# Shaping a minibinder against an ArsR-type protein

The target is the HTH arsR-type domain-containing protein from the FCB group, possibly a single domain of it.

Target sequence: MDERQDWMETEEELAGVFQALSDPLRLRFLELLPKEKIREPISVCDLAKRLGVSQPNASHHLKILRSAGLIRCHKQGGCSYYQVDSDQVNTAMRHMEARLETV

Starting minibinder: MRKLSKEELEEAKEIVKEIIREAEKVAKEKGVEGFDAEKLEKEVDGASNEEDAKKVLRAILQFVRKHELLDSALLQLFSQAYLLLIAKGLQS

Folding the sequences together gives this model.
Amino acid sequence: MDERQDWMETEEELAGVFQALSDPLRLRFLELLPKEKIREPISVCDLAKRLGVSQPNASHHLKILRSAGLIRCHKQGGCSYYQVDSDQVNTAMRHMEARLETV
Amino acid sequence: MRKLSKEELEEAKEIVKEIIREAEKVAKEKGVEGFDAEKLEKEVDGASNEEDAKKVLRAILQFVRKHELLDSALLQLFSQAYLLLIAKGLQS
């Protein structure tokens, strides 16, 4: 596998992560979602209601967060549970700090 | 490497000032001392290039991470700063 291909994909993933994090509404979704697995899932309907947006809009933002690796979907007993991936958020912030050390 | 325009640099400096204000607010809420907002704002006001702005941003990020002050507002603001100052520089 070409090393330059891996480097380009990594840069695109990192830009996508920060693009996903740059939206104030999307970060309110991250605040409401659990950082640890819980027994009672928060439904898309409940998230939409709490944030004052439509269900399709809430689903759209959750898809963006999931595609960026910032949340995970866990399936148990036919139910979907969303959870914040705190390790991925921390990794993104470590990457930013390393890039700022060029000064 | 592409240099920021004067307007883009001023936009970046405004974002960094917002970060300073939010970090100061969170530090006070959590009783964390040692965040010198006045010094950092003076450094941002005196910044004449993107590297000066990045230096201030780095200092804030190090403080925020050390004291676990990163809230959602800071995360959003740091992400905006990354896209303007760092990701733009990777296109050259």

All the structures and binding effects described here are computed predictions, and none has been measured in a laboratory.

## Binder helix 3 and its neighbors on helix 4

Trial 1 changes M to S at position 1 and L to I at position 61, and the pair is predicted to boost binding over the starting design. Position 1 lies in a loop and makes no lasting target contact with either side chain. On helix 3, L61 rests against target M96 and E97, while I61, which branches closer to the backbone, also reaches target M93. Elsewhere, binder L57 gains target M96 and binder Y82 gains target A15, although binder E51 and L70 lose contacts. A better fit around position 61 is the likelier explanation, but the substitutions are not tested separately. Both enter the running best.

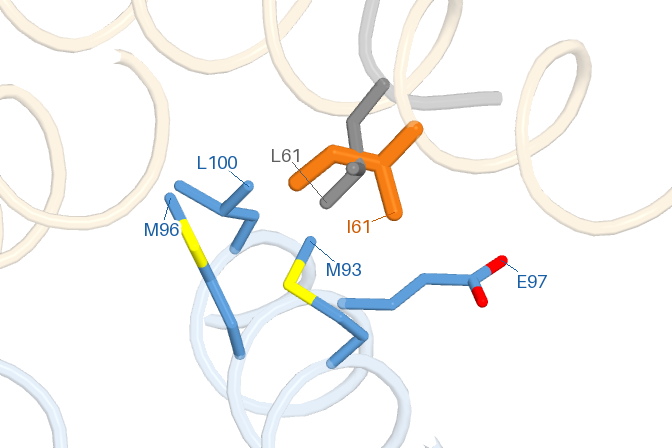
L to I at position 61 beside target M93, M96, E97 and L100, with the old side chain in gray, the new one in orange and target residues in blue. In every panel, a dashed line is a polar contact in that particular model; the discussion ignores those that don't recur across predictions.

Trial 2 changes L to W at position 57 and R to Y at position 65, and computed binding goes down. Both sit on helix 3. W57 meets the same target residues as the leucine, M96 and L100. R65 lies against target M93 and R94 and forms a salt bridge with target E97, whereas neutral Y65 finds no stable partner. Binder Q62 loses its hydrogen bond to E97 as well. Leaving that carboxylate without these partners plausibly explains the decline, and neither substitution is kept.

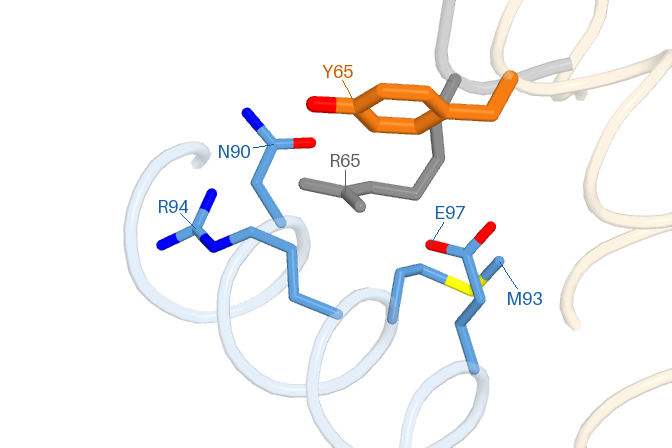
R to Y at position 65, with target N90, M93, R94 and E97.

Trial 3, A to R at position 81 with Y to E at position 82, is computed to be strongly unfavorable. In the running best, these helix 4 residues play unequal roles: A81 only grazes target M96, while Y82 hydrogen-bonds to target E11 and covers target L14, A15, F18 and M96. The variant cannot be placed reliably on the target, so its contacts are unknown. A reasonable inference is that glutamate, lacking the ring and sharing the charge of E11, suits this largely nonpolar patch poorly. The bulky arginine may also contribute, and both are dropped.

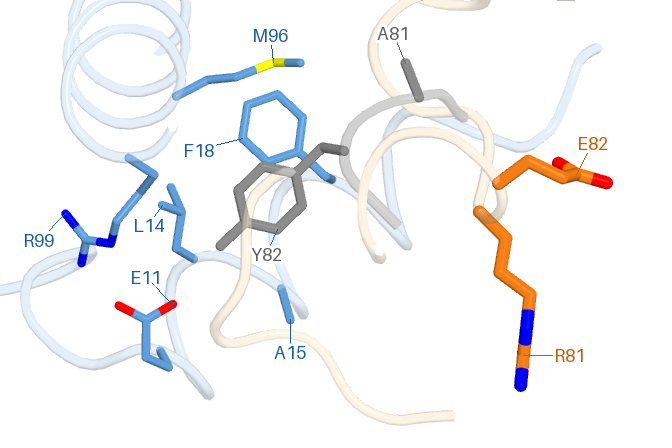
Y to E at position 82 and A to R at position 81, overlaid on the earlier design's pose, with target E11, L14, A15, F18, M96 and R99.

Trial 4 combines R to N at position 58, A to V at position 87 and Q to F at position 91, giving a far poorer predicted binder. R58 normally stretches from helix 3 along target L100 and E101, forming a salt bridge with the latter. On helix 4, A87 and Q91 just brush target A15 and Q19, respectively. Short, neutral asparagine could not supply that salt bridge, but with no trustworthy model of the new complex, the cause stays open. The running best is unchanged.

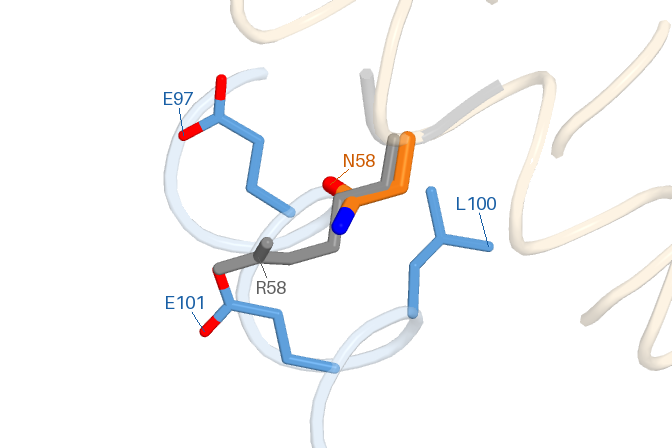
R to N at position 58, near target E97, L100 and E101.

Trial 5 changes L to F at position 57 and A to Y at position 81, which is expected to reduce affinity sharply. Binder L57 lies against target M96 and L100, and binder A81 sits at the edge of the same methionine. Aromatic rings at both positions might crowd the place where helices 3 and 4 meet the target. That is conjecture, since no dependable bound arrangement emerges, and the pair is discarded.

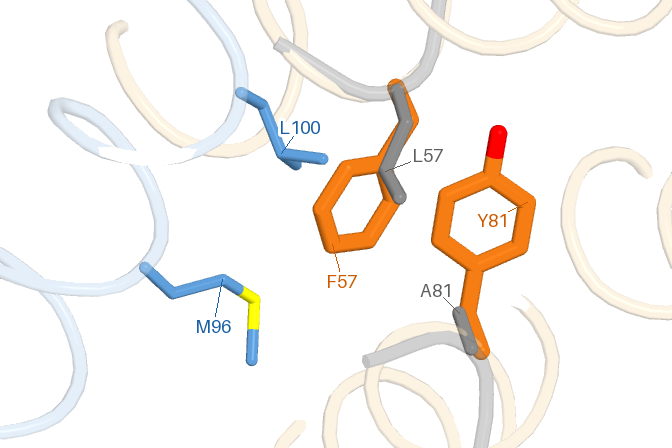
L to F at position 57 and A to Y at position 81, with target M96 and L100.

## Along binder helix 4

Trial 6 changes L to Y at position 83 and A to I at position 87, and computed binding goes up. L83 contacts target F18 and Q19, whereas Y83 keeps only the aromatic F18. Where A87 scarcely reaches target A15, the larger I87 settles against both L14 and A15, suggesting that it covers nonpolar surface the alanine leaves open. The wider interface shifts too: among other changes, binder R58 gains a hydrogen bond to the backbone of target E97, and binder S72 loses one to target E31. The credit cannot be divided, and both substitutions join the running best.

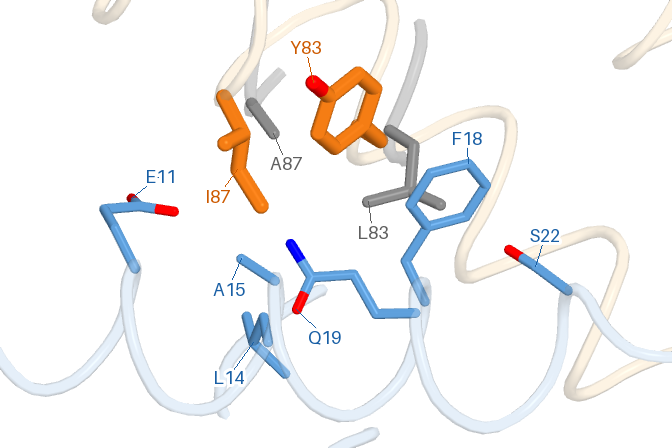
L to Y at position 83 and A to I at position 87, facing target E11, L14, A15, F18, Q19 and S22.

Trial 7 brings A to R at position 73, L to F at position 75 and Q to E at position 80, and predicted binding stays about the same. R73 skims target L27 and E31, where alanine has no regular contact, and E80 lies against target F18 just as glutamine does. F75 keeps the leucine's partners, target L21 and V89, and adds target V17, L70, A92 and M93, while binder L90 loses target W7. Touching more of the target evidently need not improve a prediction. None of these substitutions is carried forward from this trial.

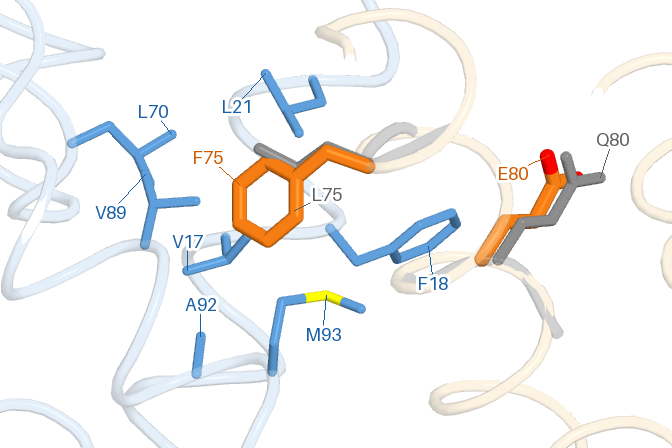
L to F at position 75 and Q to E at position 80, among target V17, F18, L21, L70, V89, A92 and M93.

Trial 8, S to A at position 72 with Q to Y at position 76, is predicted to diminish binding greatly. A72 sits more closely against target L30 and E31 than serine does. Q76 spans target L21 and L27, but Y76 retains only L27, and farther along the helix binder I87 loses target L14. A rigid ring may fit less easily here than a slender, flexible glutamine, though this trial cannot separate the two substitutions. The running best stands.

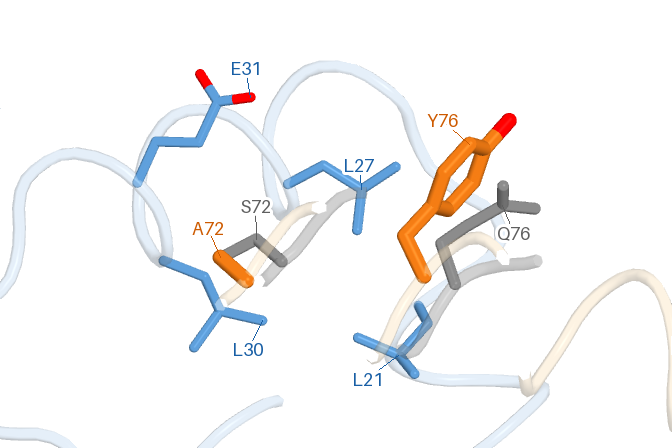
S to A at position 72 and Q to Y at position 76, with target L21, L27, L30 and E31.

## Around target E97 and the neighboring nonpolar surface

Trial 9 changes R to D at position 58, Q to W at position 62 and I to M at position 87, and computed binding goes down steeply. In the running best, R58 and Q62 both hydrogen-bond to target E97, R58 also lies along target L100 and E101, and I87 covers target L14 and A15. The variant yields no credible placement. Aspartate would bring negative charge toward the target's glutamates, and tryptophan would remove the glutamine's amide, so either could be harmful, as could the more flexible methionine. All are set aside.

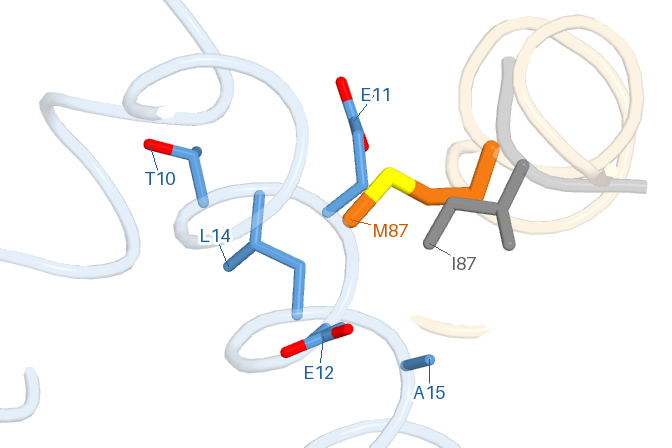
I to M at position 87, superimposed on the earlier design's pose, with target T10, E11, E12, L14 and A15.

Trial 10 pairs R to M at position 58 with L to Y at position 70 and produces a much poorer predicted binder. Methionine preserves much of the arginine's length but not its charge or its ability to donate a side-chain hydrogen bond to target E97. Binder L70, in the loop before helix 4, leans on target M93, where tyrosine would need more room. Either could matter, since the bound geometry is again too uncertain to read, and neither is retained.

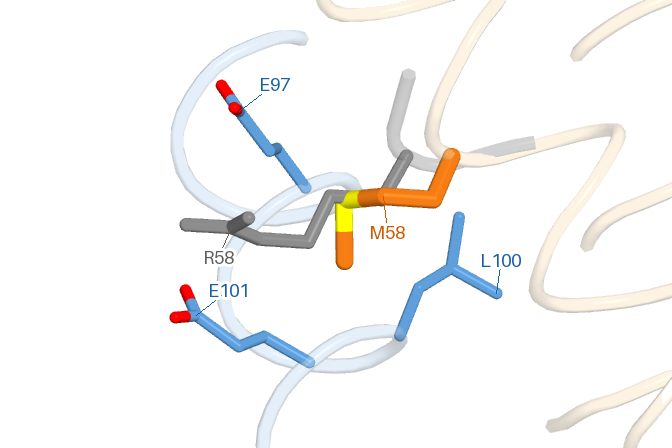
R to M at position 58, alongside target E97, L100 and E101.

Trial 11 changes Q to K at position 62 and L to F at position 75, a combination computed to be highly unfavorable. K62 still touches target E97 but lacks the glutamine's hydrogen bond, and binder R58 loses its bond to that residue's backbone. F75 again extends beyond target L21 and V89 to target L70, A92 and M93, while binder I87 and L90 lose contacts. Because F75 also appears in the neutral trial 7, suspicion falls more on the lysine, although the accompanying substitutions differ. The pair is not adopted.

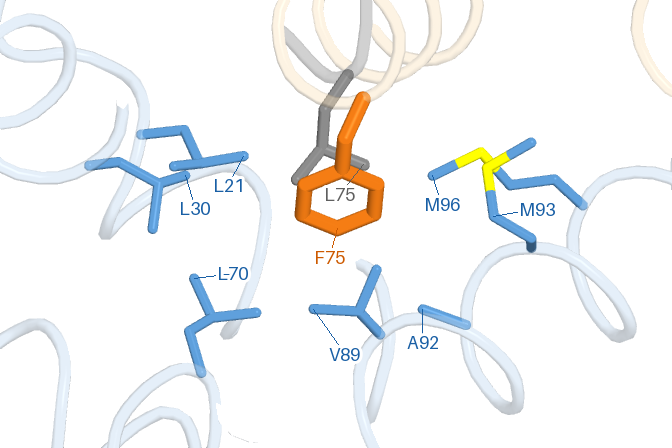
L to F at position 75, surrounded by target L21, L30, L70, V89, A92, M93 and M96.

Trial 12, E to A at position 50 with Q to Y at position 76, is expected to reduce affinity severely. Position 50 on helix 3 has no persistent target contact before or after. Y76 this time retains both target L21 and L27, and binder L90 loses target W7, so the contacts hardly explain so large a drop. Tyrosine at position 76 is shared with trial 8, however, which makes it the likely liability. The running best stays as it is.

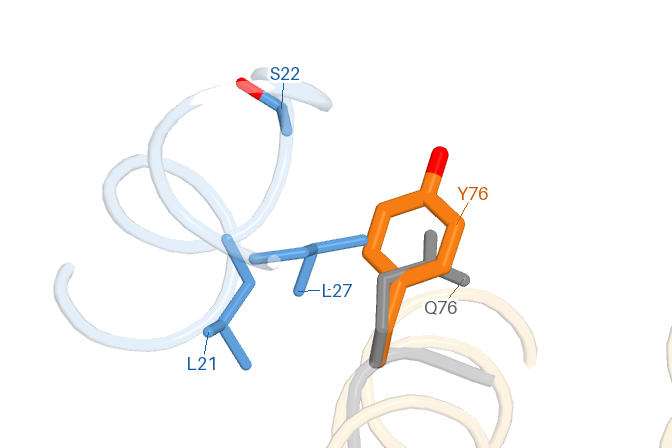
Q to Y at position 76, next to target L21, S22 and L27.

## Near the target's C-terminal end

Trial 13 changes Y to K at position 83 and I to F at position 86, and is predicted to diminish binding by a wide margin. K83 still meets target F18, and F86 adds target R99 to the isoleucine's contact with target L100. Binder Y82 gains F18, but binder Q76, Q80 and I87 lose target L21, F18 and L14, respectively. These scattered losses suggest that helix 4 sits less well, whether from charge beside a nonpolar patch or from extra bulk at position 86. Both substitutions are dropped.

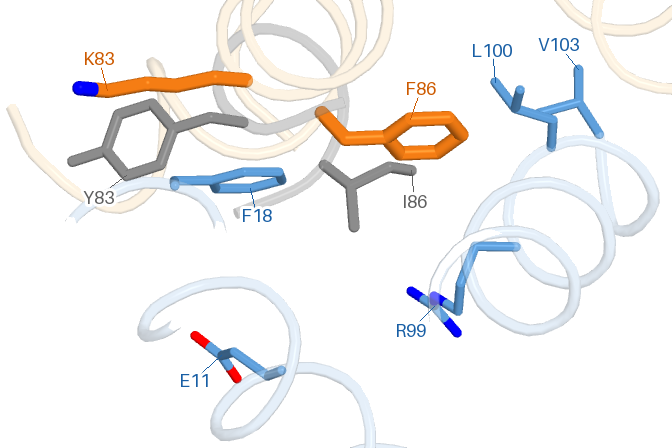
I to F at position 86 and Y to K at position 83, with target E11, F18, R99, L100 and V103.

Trial 14 changes K to R at position 55, L to I at position 57 and Q to R at position 62, giving a poorer predicted binder. Position 55 remains without a steady partner, and I57 keeps the leucine's contact with target L100. R62 trades the glutamine's hydrogen bond for salt bridges to target E97 and E101, which looks attractive. Yet binder R58 loses its hydrogen bond to the E97 backbone, as it does with K62. A positive residue at position 62 may therefore compete with R58 a helical turn away. The running best keeps its residues.

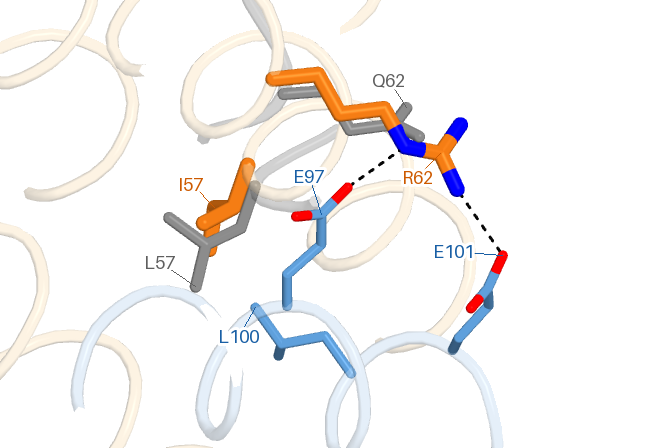
Q to R at position 62 and L to I at position 57, opposite target E97, L100 and E101.

Trial 15 changes E to R at position 51 and R to K at position 65, and computed binding goes down sharply. Position 51 merely exchanges a glancing contact with target T102 for one with target V103. K65 preserves the salt bridge to target E97 and lies against that residue, but gives up the arginine's contacts with target M93 and R94. Arginine's reach and flat guanidinium group may thus matter beyond its charge, although the charge reversal at position 51 cannot be excluded. Neither substitution is kept.

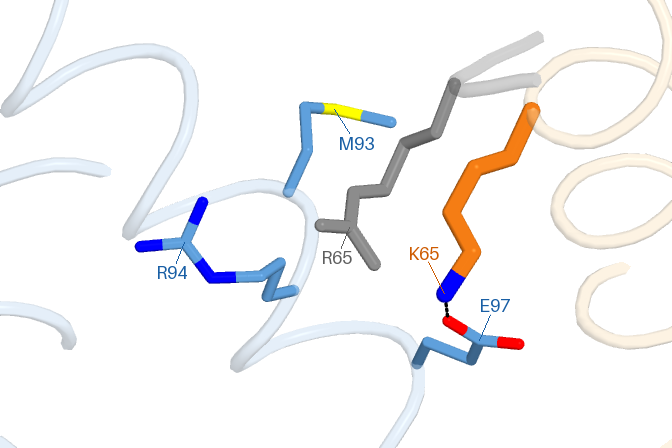
R to K at position 65, with target M93, R94 and E97.

## The two ends of binder helix 4

Trial 16, K to V at position 55 with I to V at position 87, is computed to be unfavorable. Position 55 has no consistent target contact in either form. Valine is one carbon smaller than isoleucine, and at position 87 it replaces close contact with target L14 and A15 with a light touch on target E11 and A15. This fits the idea that the site needs filling, though valine's modest helix propensity could also cost something at position 55. The running best is retained.

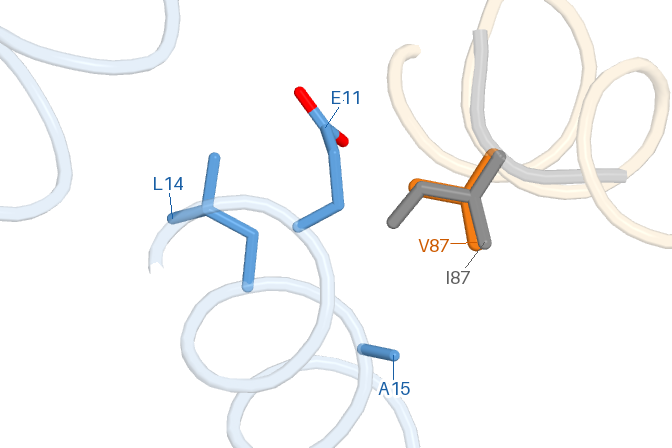
I to V at position 87, near target E11, L14 and A15.

Trial 17 combines S to A at position 72, A to R at position 73 and G to P at position 89, and is expected to enhance affinity. Where S72 only brushes target L27, L30 and E31, A72 nestles against L30 and E31, as suits a small nonpolar group beside a leucine. R73 gains a faint contact with target L27, and position 89 has no regular partner either way. New hydrogen bonds link the backbone of binder L70 to target K35 and binder Y82 to target H95. Binder I86 also gains target R99, while binder L90 loses target E11. Helix 4 may be settling differently, but no single substitution can claim the gain, and all three are carried forward.

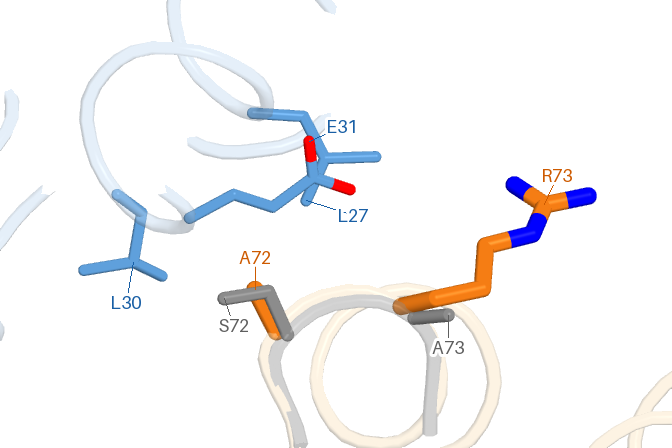
S to A at position 72 and A to R at position 73, beside target L27, L30 and E31.

## The interface as a whole

The design from trial 17 is the best overall and a far better predicted binder than the start, with a confidently modeled interface. It carries the substitutions from trials 1, 6 and 17.

Final sequence: SRKLSKEELEEAKEIVKEIIREAEKVAKEKGVEGFDAEKLEKEVDGASNEEDAKKVLRAIIQFVRKHELLDARLLQLFSQAYYLLIIKPLQS

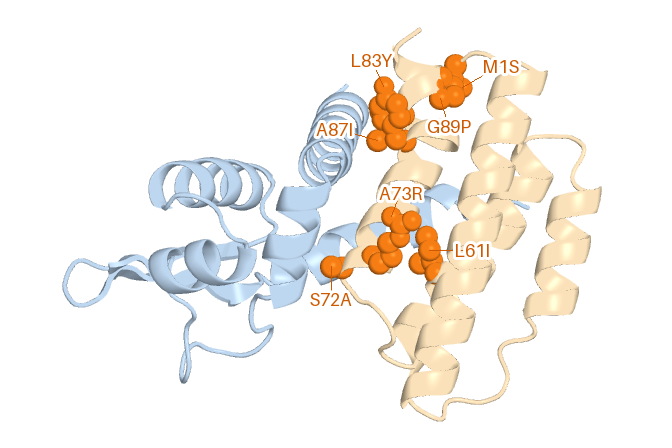
The whole final complex, with the target in pale blue, the binder in pale orange and the side chains that differ from the start as orange spheres.

On binder helix 3, the predictions favor aliphatic side chains beside a particular set of polar ones. L57 covers target L100, and I61 lies against target M93 and E97. R58 runs along target L100 and E101, while Q62 hydrogen-bonds to target E97 and R65 forms a salt bridge with it. Every trial that replaces R58, Q62 or R65 lowers computed binding, though always alongside other substitutions.

On helix 4, they favor a small residue at position 72, leucine at 75 against target L21 and V89, and slim, polar glutamine at 76, which hydrogen-bonds to the backbone of target L21. Binder Y82 combines broad nonpolar contact with hydrogen bonds to target E11 and H95, and binder Y83 meets target F18. Isoleucine suits position 86, against target R99 and L100, and position 87, against target E11, L14 and A15. In the preceding loop, binder L70 engages target M93 and K35.

With the caution that every trial combines substitutions, the predictions argue against tyrosine at binder position 76, aromatic residues at 57, bulk at 81, positive charge at 62, glutamate at 82, lysine at 83 and a smaller side chain at 87. Overall, they favor side chains sized to the target's nonpolar patches, with the polar contacts around target E97 left in place.